Interviewer: The target is a bacterial four helix bundle protein: MSEDKIIENDIYLLSKEFALRIVNLYRYLTKEYGEYVLSKQLLRSGTSIGANVHEGKNAQSRPDFTTKMNIALKEATETEYWIDLLYEAKFINEQEYLSISNDCERLKAVLIKIVKATKGT

The starting nanobody, numbered sequentially like the target, is: EVQLVESGGGLVQPGGSLTLSCAASGFTFVPLAMAWYRQAPGKKRELVAGIEMFGYTEYADSVKGRFTISRDNAKNSVYLQMNSLRAEDTAVYYCAASESSSRFSESSFTYWGQGTLVTVSS

A model of the two together, with the target as the first chain:
């Protein structure tokens, strides 16, 4: 498997794993706090990252692929805001916050690299 | 250095209860998934219960309704409450943790404890 293929497989795996973590956080917020407003915003943005990455897998052109990756990046940026807000509002503790926030930052970093690489071509 | 230390094993009568504990140390972040596995003599190691960081759980069919997994992220600990114990629950119980996956497949777990023996005998 080429190094480029390994990097692309990382974003598909990372975004799917992150989406599952977001689903579990959503379940926690609804179950433990009865929180249905912020949690729905988090769920939508957090799972949309992987949905757009998945659409990019079958992109019909390089510009279409770049568009999907850039949408995923925007969704990751929004998700970062919701995670920060939920932490500041005391819905998750610092240990939990640092773990999921680190994953979100990693997704953003990878998506930034992908968008830069595909725009230059 | 990452360490997982199990405790709470012992001898118990059928129908009895035990609580297993696992203290995790050395992780940079709270593990994404933690689990209890067990291995009886001559048998393959099997998942007993798994728990994801935010509380999603899965159980082996053989223990559903009798065992409850829980975790305390602030203490970096996982617990297994075992009720209505049966002779077939006799095994060495292992704590496992993953930093990279929230799934409970055995290959996803990179860190394992030394195990604690549970014996259910009349």
């Amino acid at each position: 498997m080429s190094e480029d293929k390994i990097i692309e497989n990382d974003i598909y795996l990372l975004s799917k794993e992150f989406a599952l973590r977001i689903v579990n956080l959503y379940r926690y917020l609804t179950k433990e706090y009865g929180e249905y407003v912020l949690s729905k915003q988090l769920l939508r943005s957090g799972t949309s990252i992987g949905a757009n990455v998945h659409e990019g897998k079958n992109a019909q052109s390089r510009p279409d692929f770049t568009t999907k990756m850039n949408i995923a990046l925007k969704e990751a940026t929004e998700t970062e805001y919701w995670i920060d807000l939920l932490y500041e509002a005391k819905f998750i503790n610092e240990q939990e916050y640092l773990s999921i926030s680190n994953d979100c930052e990693r997704l953003k970093a990878v998506l930034i690299k992908i968008v830069k690489a595909t725009k230059g071509t | 250095e990452v360490q997982l230390v199990e405790s709470g094993g012992g001898l118990v009568q059928p129908g009895g209860s035990l609580t297993l504990s696992c203290a995790a140390s050395g992780f940079t972040f709270v593990p994404l998934a933690m689990a209890w596995y067990r291995q009886a003599p001559g048998k393959k190691r099997e998942l007993v219960a798994g728990i994801e960081m935010f509380g999603y759980t899965e159980y082996a069919d053989s223990v559903k309704g009798r065992f409850t997994i829980s975790r305390d992220n602030a203490k970096n600990s996982v617990y297994l409450q075992m009720n209505s114990l049966r002779a077939e629950d006799t095994a060495v119980y292992y704590c496992a943790a993953s930093e990279s996956s929230s799934r409970f497949s055995e290959s996803s777990f990179t860190y394992w404890g030394q195990g604690t023996l549970v014996t259910v005998s009349s």

Designer: Every structure and outcome here is a computed prediction, untested by experiment.

Interviewer: Is the nanobody's Glu52→Ser variant expected to keep, gain or lose binding?

Designer: Likely to lose a great deal. Glu52, in CDR2, lies against target Asn24 and hydrogen-bonds to it. Serine may be too short to reach, and no reliable binding arrangement emerges.

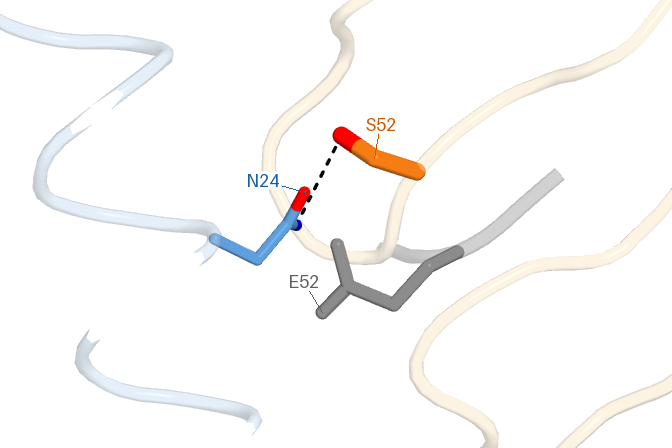
Glu52→Ser near target Asn24, with the old side chain gray, the new one orange and target residues blue. Throughout, dashed lines are the polar contacts of just the one model drawn; only those that persist from model to model count as bonds in the text.

Interviewer: Is predicted binding better after Phe29→Ser, or not?

Designer: Better, yes, and this becomes the working design. The contacts don't explain why: CDR1's Phe29 rests on target Leu98, Ser99 and Asn102, whereas serine finds no lasting partner. Framework Asn73 also loses its packing against target Glu96.

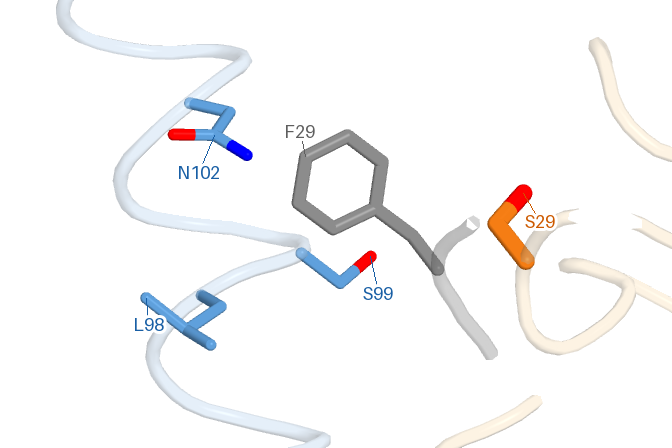
Phe29→Ser with target Leu98, Ser99 and Asn102.

Interviewer: Is Glu52→Leu predicted to bind less well than the working design?

Designer: Yes, less well. Leucine still meets target Asn24, and the binder's Phe54 backbone gains a hydrogen bond to that residue. Perhaps glutamate's polar tip suits the site better.

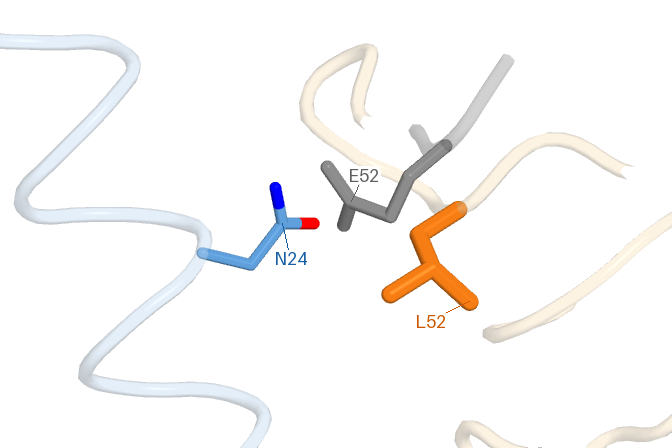
Glu52→Leu beside target Asn24.

Interviewer: How would Phe54→Asn change the modelled interaction?

Designer: It would weaken it greatly. This CDR2 ring sits against target Asn24, Leu25, Glu96 and Ile100. A small polar amide probably cannot replace that broad hydrophobic surface, and the binder's placement becomes uncertain.

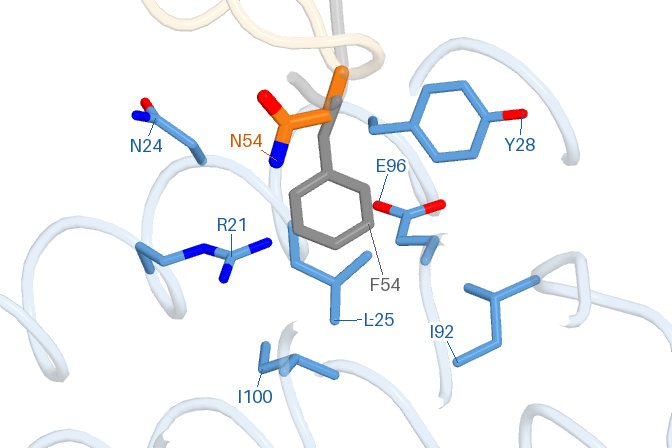
Phe54→Asn among target residues including Asn24, Leu25, Tyr28, Glu96 and Ile100.

Interviewer: Would Val30→Gln/Leu32→Trp/Met53→Gln/Ser101→Lys help or hurt predicted binding?

Designer: Hurt, badly, leaving no credible complex. Beforehand, Val30 meets target Gln95, Leu32 meets Arg21, Met53 meets Glu96 and Ser99, and Ser101 grazes Glu17. With all three loops altered, no single substitution can be blamed.

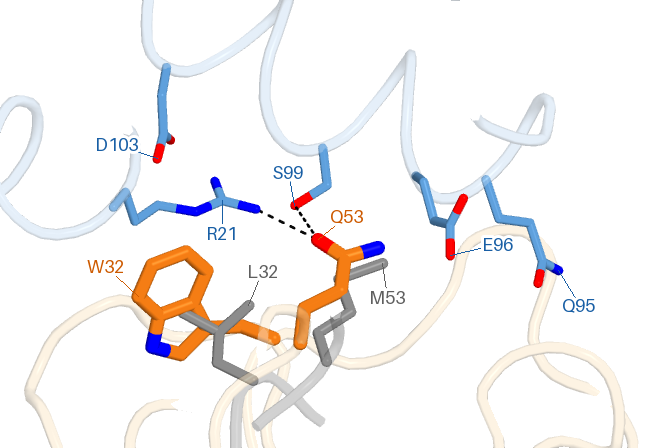
Met53→Gln and Leu32→Trp with target Arg21, Gln95, Glu96 and Ser99.

Interviewer: Predict the direction in which Ser102→Asn shifts affinity.

Designer: Downward; affinity likely drops. Either residue at this CDR3 position only brushes target Glu17, Leu20, Arg21 and Asn24. The binder's Tyr56 loses contact with target Arg27, however, so the cost may be indirect.

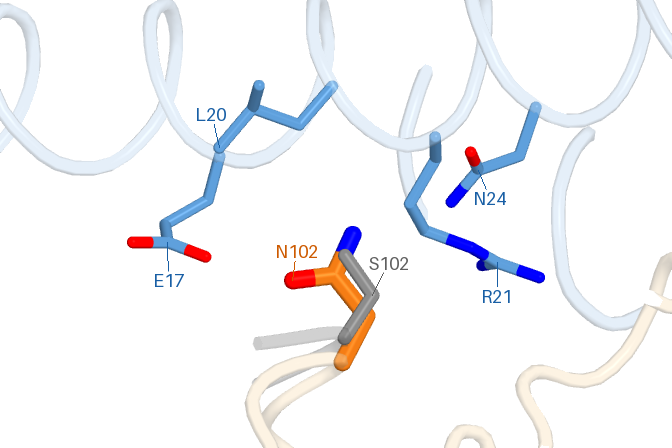
Ser102→Asn with target Glu17, Leu20, Arg21 and Asn24.

Interviewer: Should we expect Arg103→Leu to keep, gain or lose binding?

Designer: Likely to lose it. CDR3's Arg103 leans on target Glu17 and Leu20 and forms a salt bridge with Glu17, though it sits near the positive Lys16. Leucine merely skims Leu20, and easing the repulsion apparently doesn't repay the lost contacts.

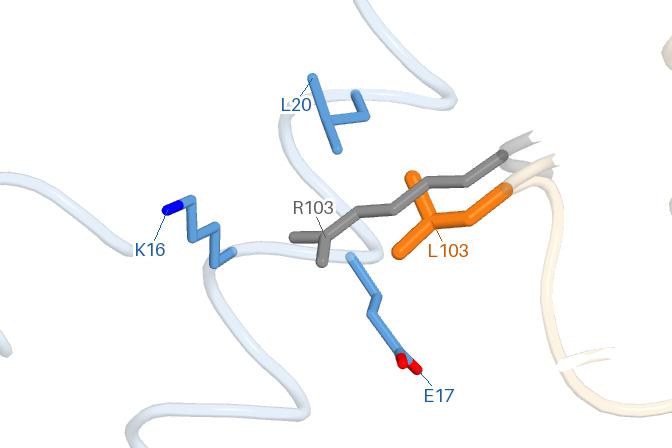
Arg103→Leu with target Lys16, Glu17 and Leu20.

Interviewer: With Ser29 now in place, is computed binding better after Glu52→Ser?

Designer: No, it's far worse. Glutamate's contact with target Asn24 again gives way to an unsettled complex, so the preference holds with either residue at binder position 29.

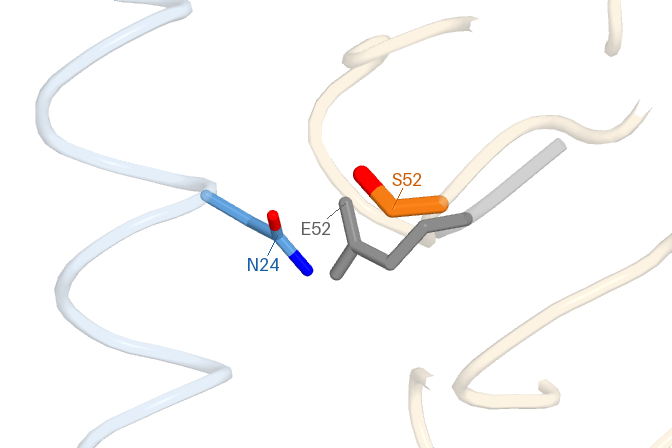
Glu52→Ser beside target Asn24.

Interviewer: Is Met53→Asp/Ser101→Arg/Ser102→Arg/Arg103→Lys predicted to bind less well than the working design?

Designer: Yes, much less well, with no dependable docking. Aspartate brings negative charge where Met53 meets target Glu96, and two arginines may crowd the patch around target Glu17, Arg103's former partner. This round cannot separate those possibilities.

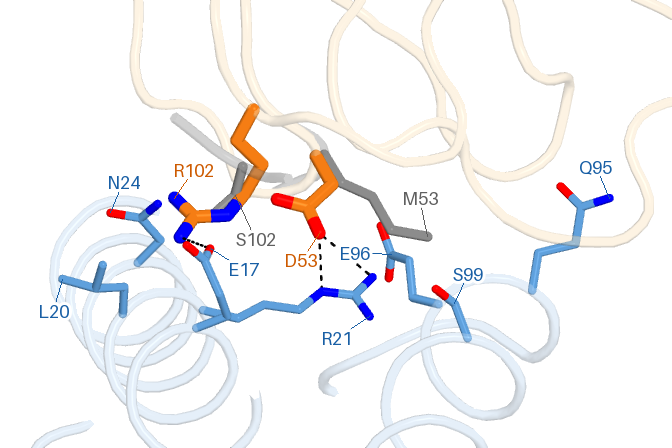
Ser102→Arg and Met53→Asp with target residues including Glu17, Arg21, Glu96 and Ser99.

Interviewer: How would Tyr56→Glu change the computed interaction?

Designer: It would weaken it. Like the CDR2 tyrosine, glutamate contacts target Asn24 and Arg27, and it even adds a salt bridge to Arg27. The contacts don't account for the loss, though drawing a charge out of water can cost more than pairing returns.

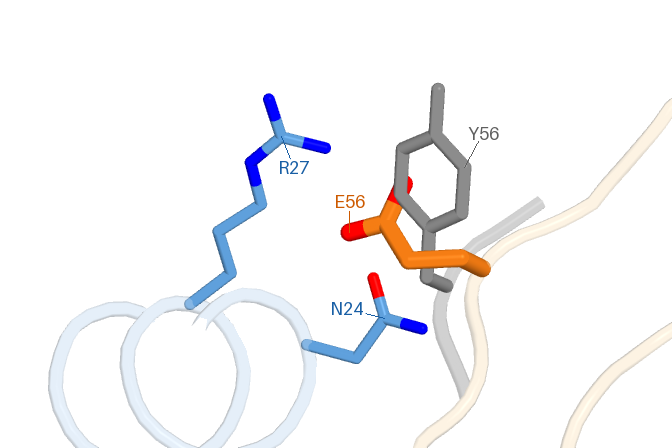
Tyr56→Glu with target Asn24 and Arg27.

Interviewer: Would Tyr56→Ala help or hurt in the predictions?

Designer: Hurt. Alanine loses target Arg27 and scarcely reaches Asn24, suggesting that a methyl group offers too little surface here.

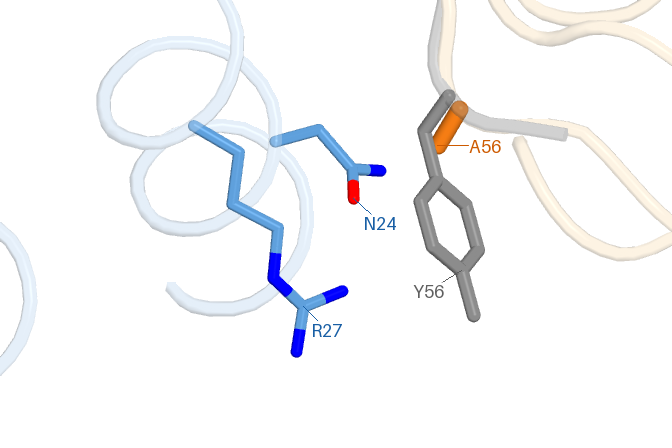
Tyr56→Ala with target Asn24 and Arg27.

Interviewer: Which way is Met53→Gly/Tyr56→Ile/Ser100→Asp/Ser102→Arg predicted to shift affinity?

Designer: Sharply downward, with no trustworthy fit. Glycine removes the side chain lying on target Glu96 and Ser99, and isoleucine replaces the ring against Asn24 and Arg27. In CDR3, aspartate might repel target Glu17 and arginine might repel Arg21. Any of these could contribute.

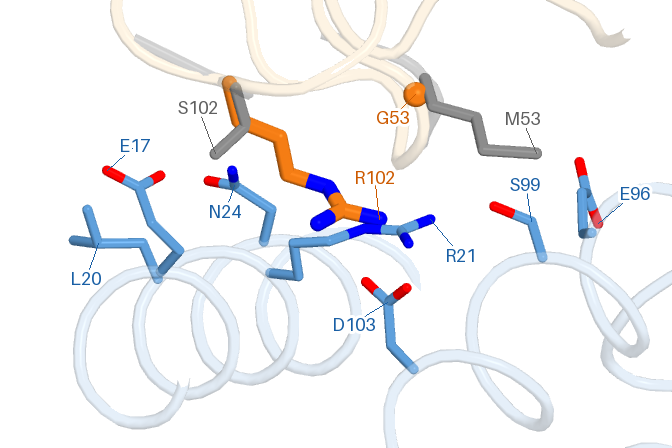
Ser102→Arg and Met53→Gly laid onto the earlier design's pose, near target Glu17, Arg21, Glu96 and Ser99.

Interviewer: Is Ser29→Phe/Leu32→Val/Tyr56→Thr/Arg103→Ser expected to keep, gain or lose binding?

Designer: Likely to gain, and all four enter the working design. Phe29 returns to target Leu98, Ser99 and Asn102, Val32 retains target Arg21, and Thr56 trades tyrosine's packing for a hydrogen bond to target Asn24. Framework Asn73 settles against target Glu96 again, while Ser103 gives up arginine's contacts, salt bridge included. The credit belongs to the combination, especially since removing Phe29 helped earlier.

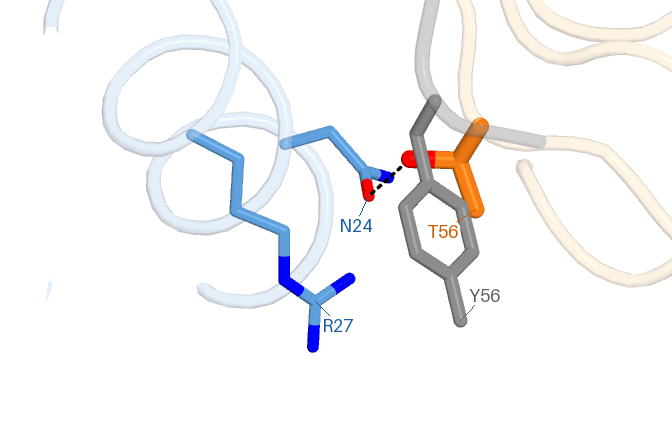
Tyr56→Thr with target Asn24 and Arg27.

Interviewer: Is predicted binding better after Glu52→Gln, or not?

Designer: No, it's far worse, and the binder has no well-defined position. Glutamine nearly matches glutamate's shape, so charge may matter, although the contact with neutral target Asn24 doesn't show why.

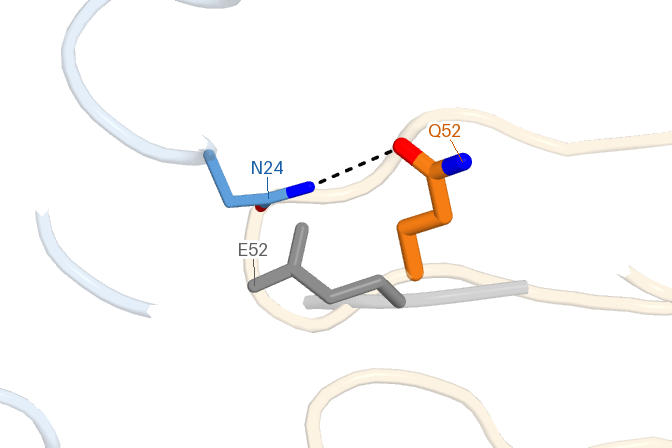
Glu52→Gln beside target Asn24.

Interviewer: Is Val30→Lys modelled to bind less well than the working design?

Designer: Yes, less well. Lysine keeps this CDR1 position's contact with target Gln95, but Phe29 loses target Ser99, and Asn73 loses both its hydrogen bond and its packing with target Glu96. The longer side chain may displace its neighbours.

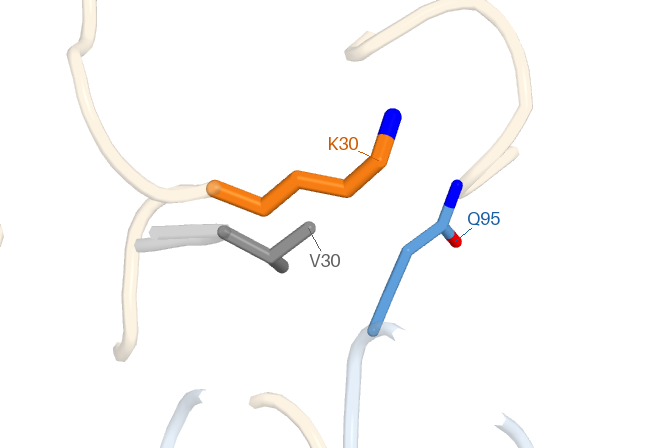
Val30→Lys beside target Gln95.

Interviewer: How would Glu52→Asp change the predicted interaction?

Designer: It would weaken it severely, leaving no convincing bound arrangement. Aspartate keeps the charge but is one carbon shorter, so reach toward target Asn24 seems to matter too.

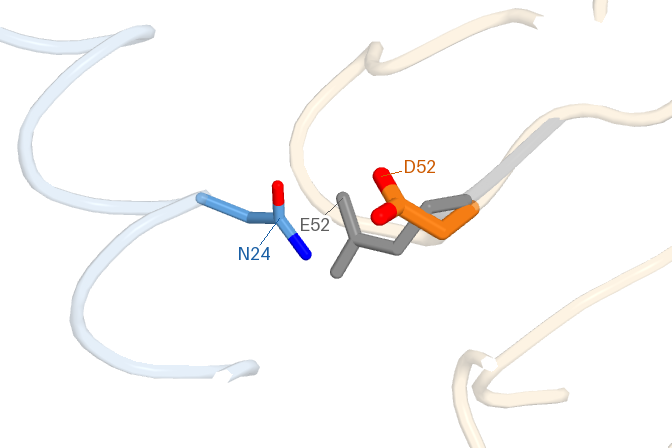
Glu52→Asp laid onto the earlier design's pose, beside target Asn24.

Interviewer: Would Val30→Gly help or hurt modelled binding?

Designer: Help, and it is carried forward. Glycine retains little of valine's contact with target Gln95, but Gln95 gains hydrogen bonds with the binder's Asn76 and the backbones of Phe29 and Asn73. Removing the side chain plausibly lets loop and framework approach more closely.

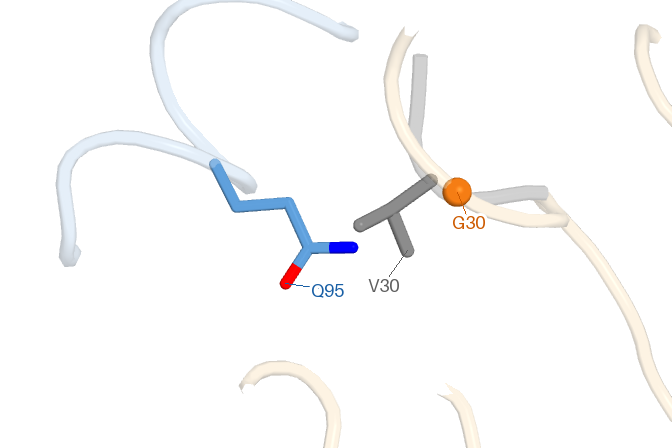
Val30→Gly beside target Gln95.

Interviewer: Which design ranks highest overall?

Designer: The one carrying Val30→Gly/Leu32→Val/Tyr56→Thr/Arg103→Ser, predicted to bind far better than the start, with a confidently modelled interface. Its sequence is: EVQLVESGGGLVQPGGSLTLSCAASGFTFGPVAMAWYRQAPGKKRELVAGIEMFGTTEYADSVKGRFTISRDNAKNSVYLQMNSLRAEDTAVYYCAASESSSSFSESSFTYWGQGTLVTVSS

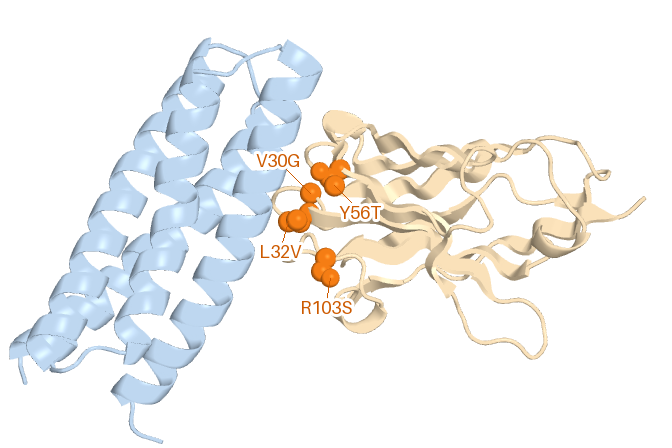
The whole final complex, with the target pale blue, the binder pale orange and side chains that differ from the start as orange spheres.

Interviewer: What does this target want from a binder?

Designer: The predictions favor a firm CDR2 core against the target's helices. That means glutamate at 52 beside target Asn24, apparently for both length and charge, and a large hydrophobic ring at 54 against target Leu25, Tyr28 and Ile100. Met53 covers target Glu96 and Ser99, though it is never varied alone.

Around that core, they favor glycine at 30, with CDR1 and the framework hydrogen-bonding to target Gln95. Phe29, Val32, a hydrogen-bonding Thr56 and Ser103 are supported only as a set. CDR3 contributes a hydrogen bond from Ser101 to target Glu17.

They disfavor every tested replacement of Glu52 or Phe54, along with lysine at 30, alanine or glutamate at 56, asparagine at 102 and leucine at 103. Salt bridges alone are a poor guide: adding one at 56 accompanies weaker predicted binding, and the best design does without the one at 103.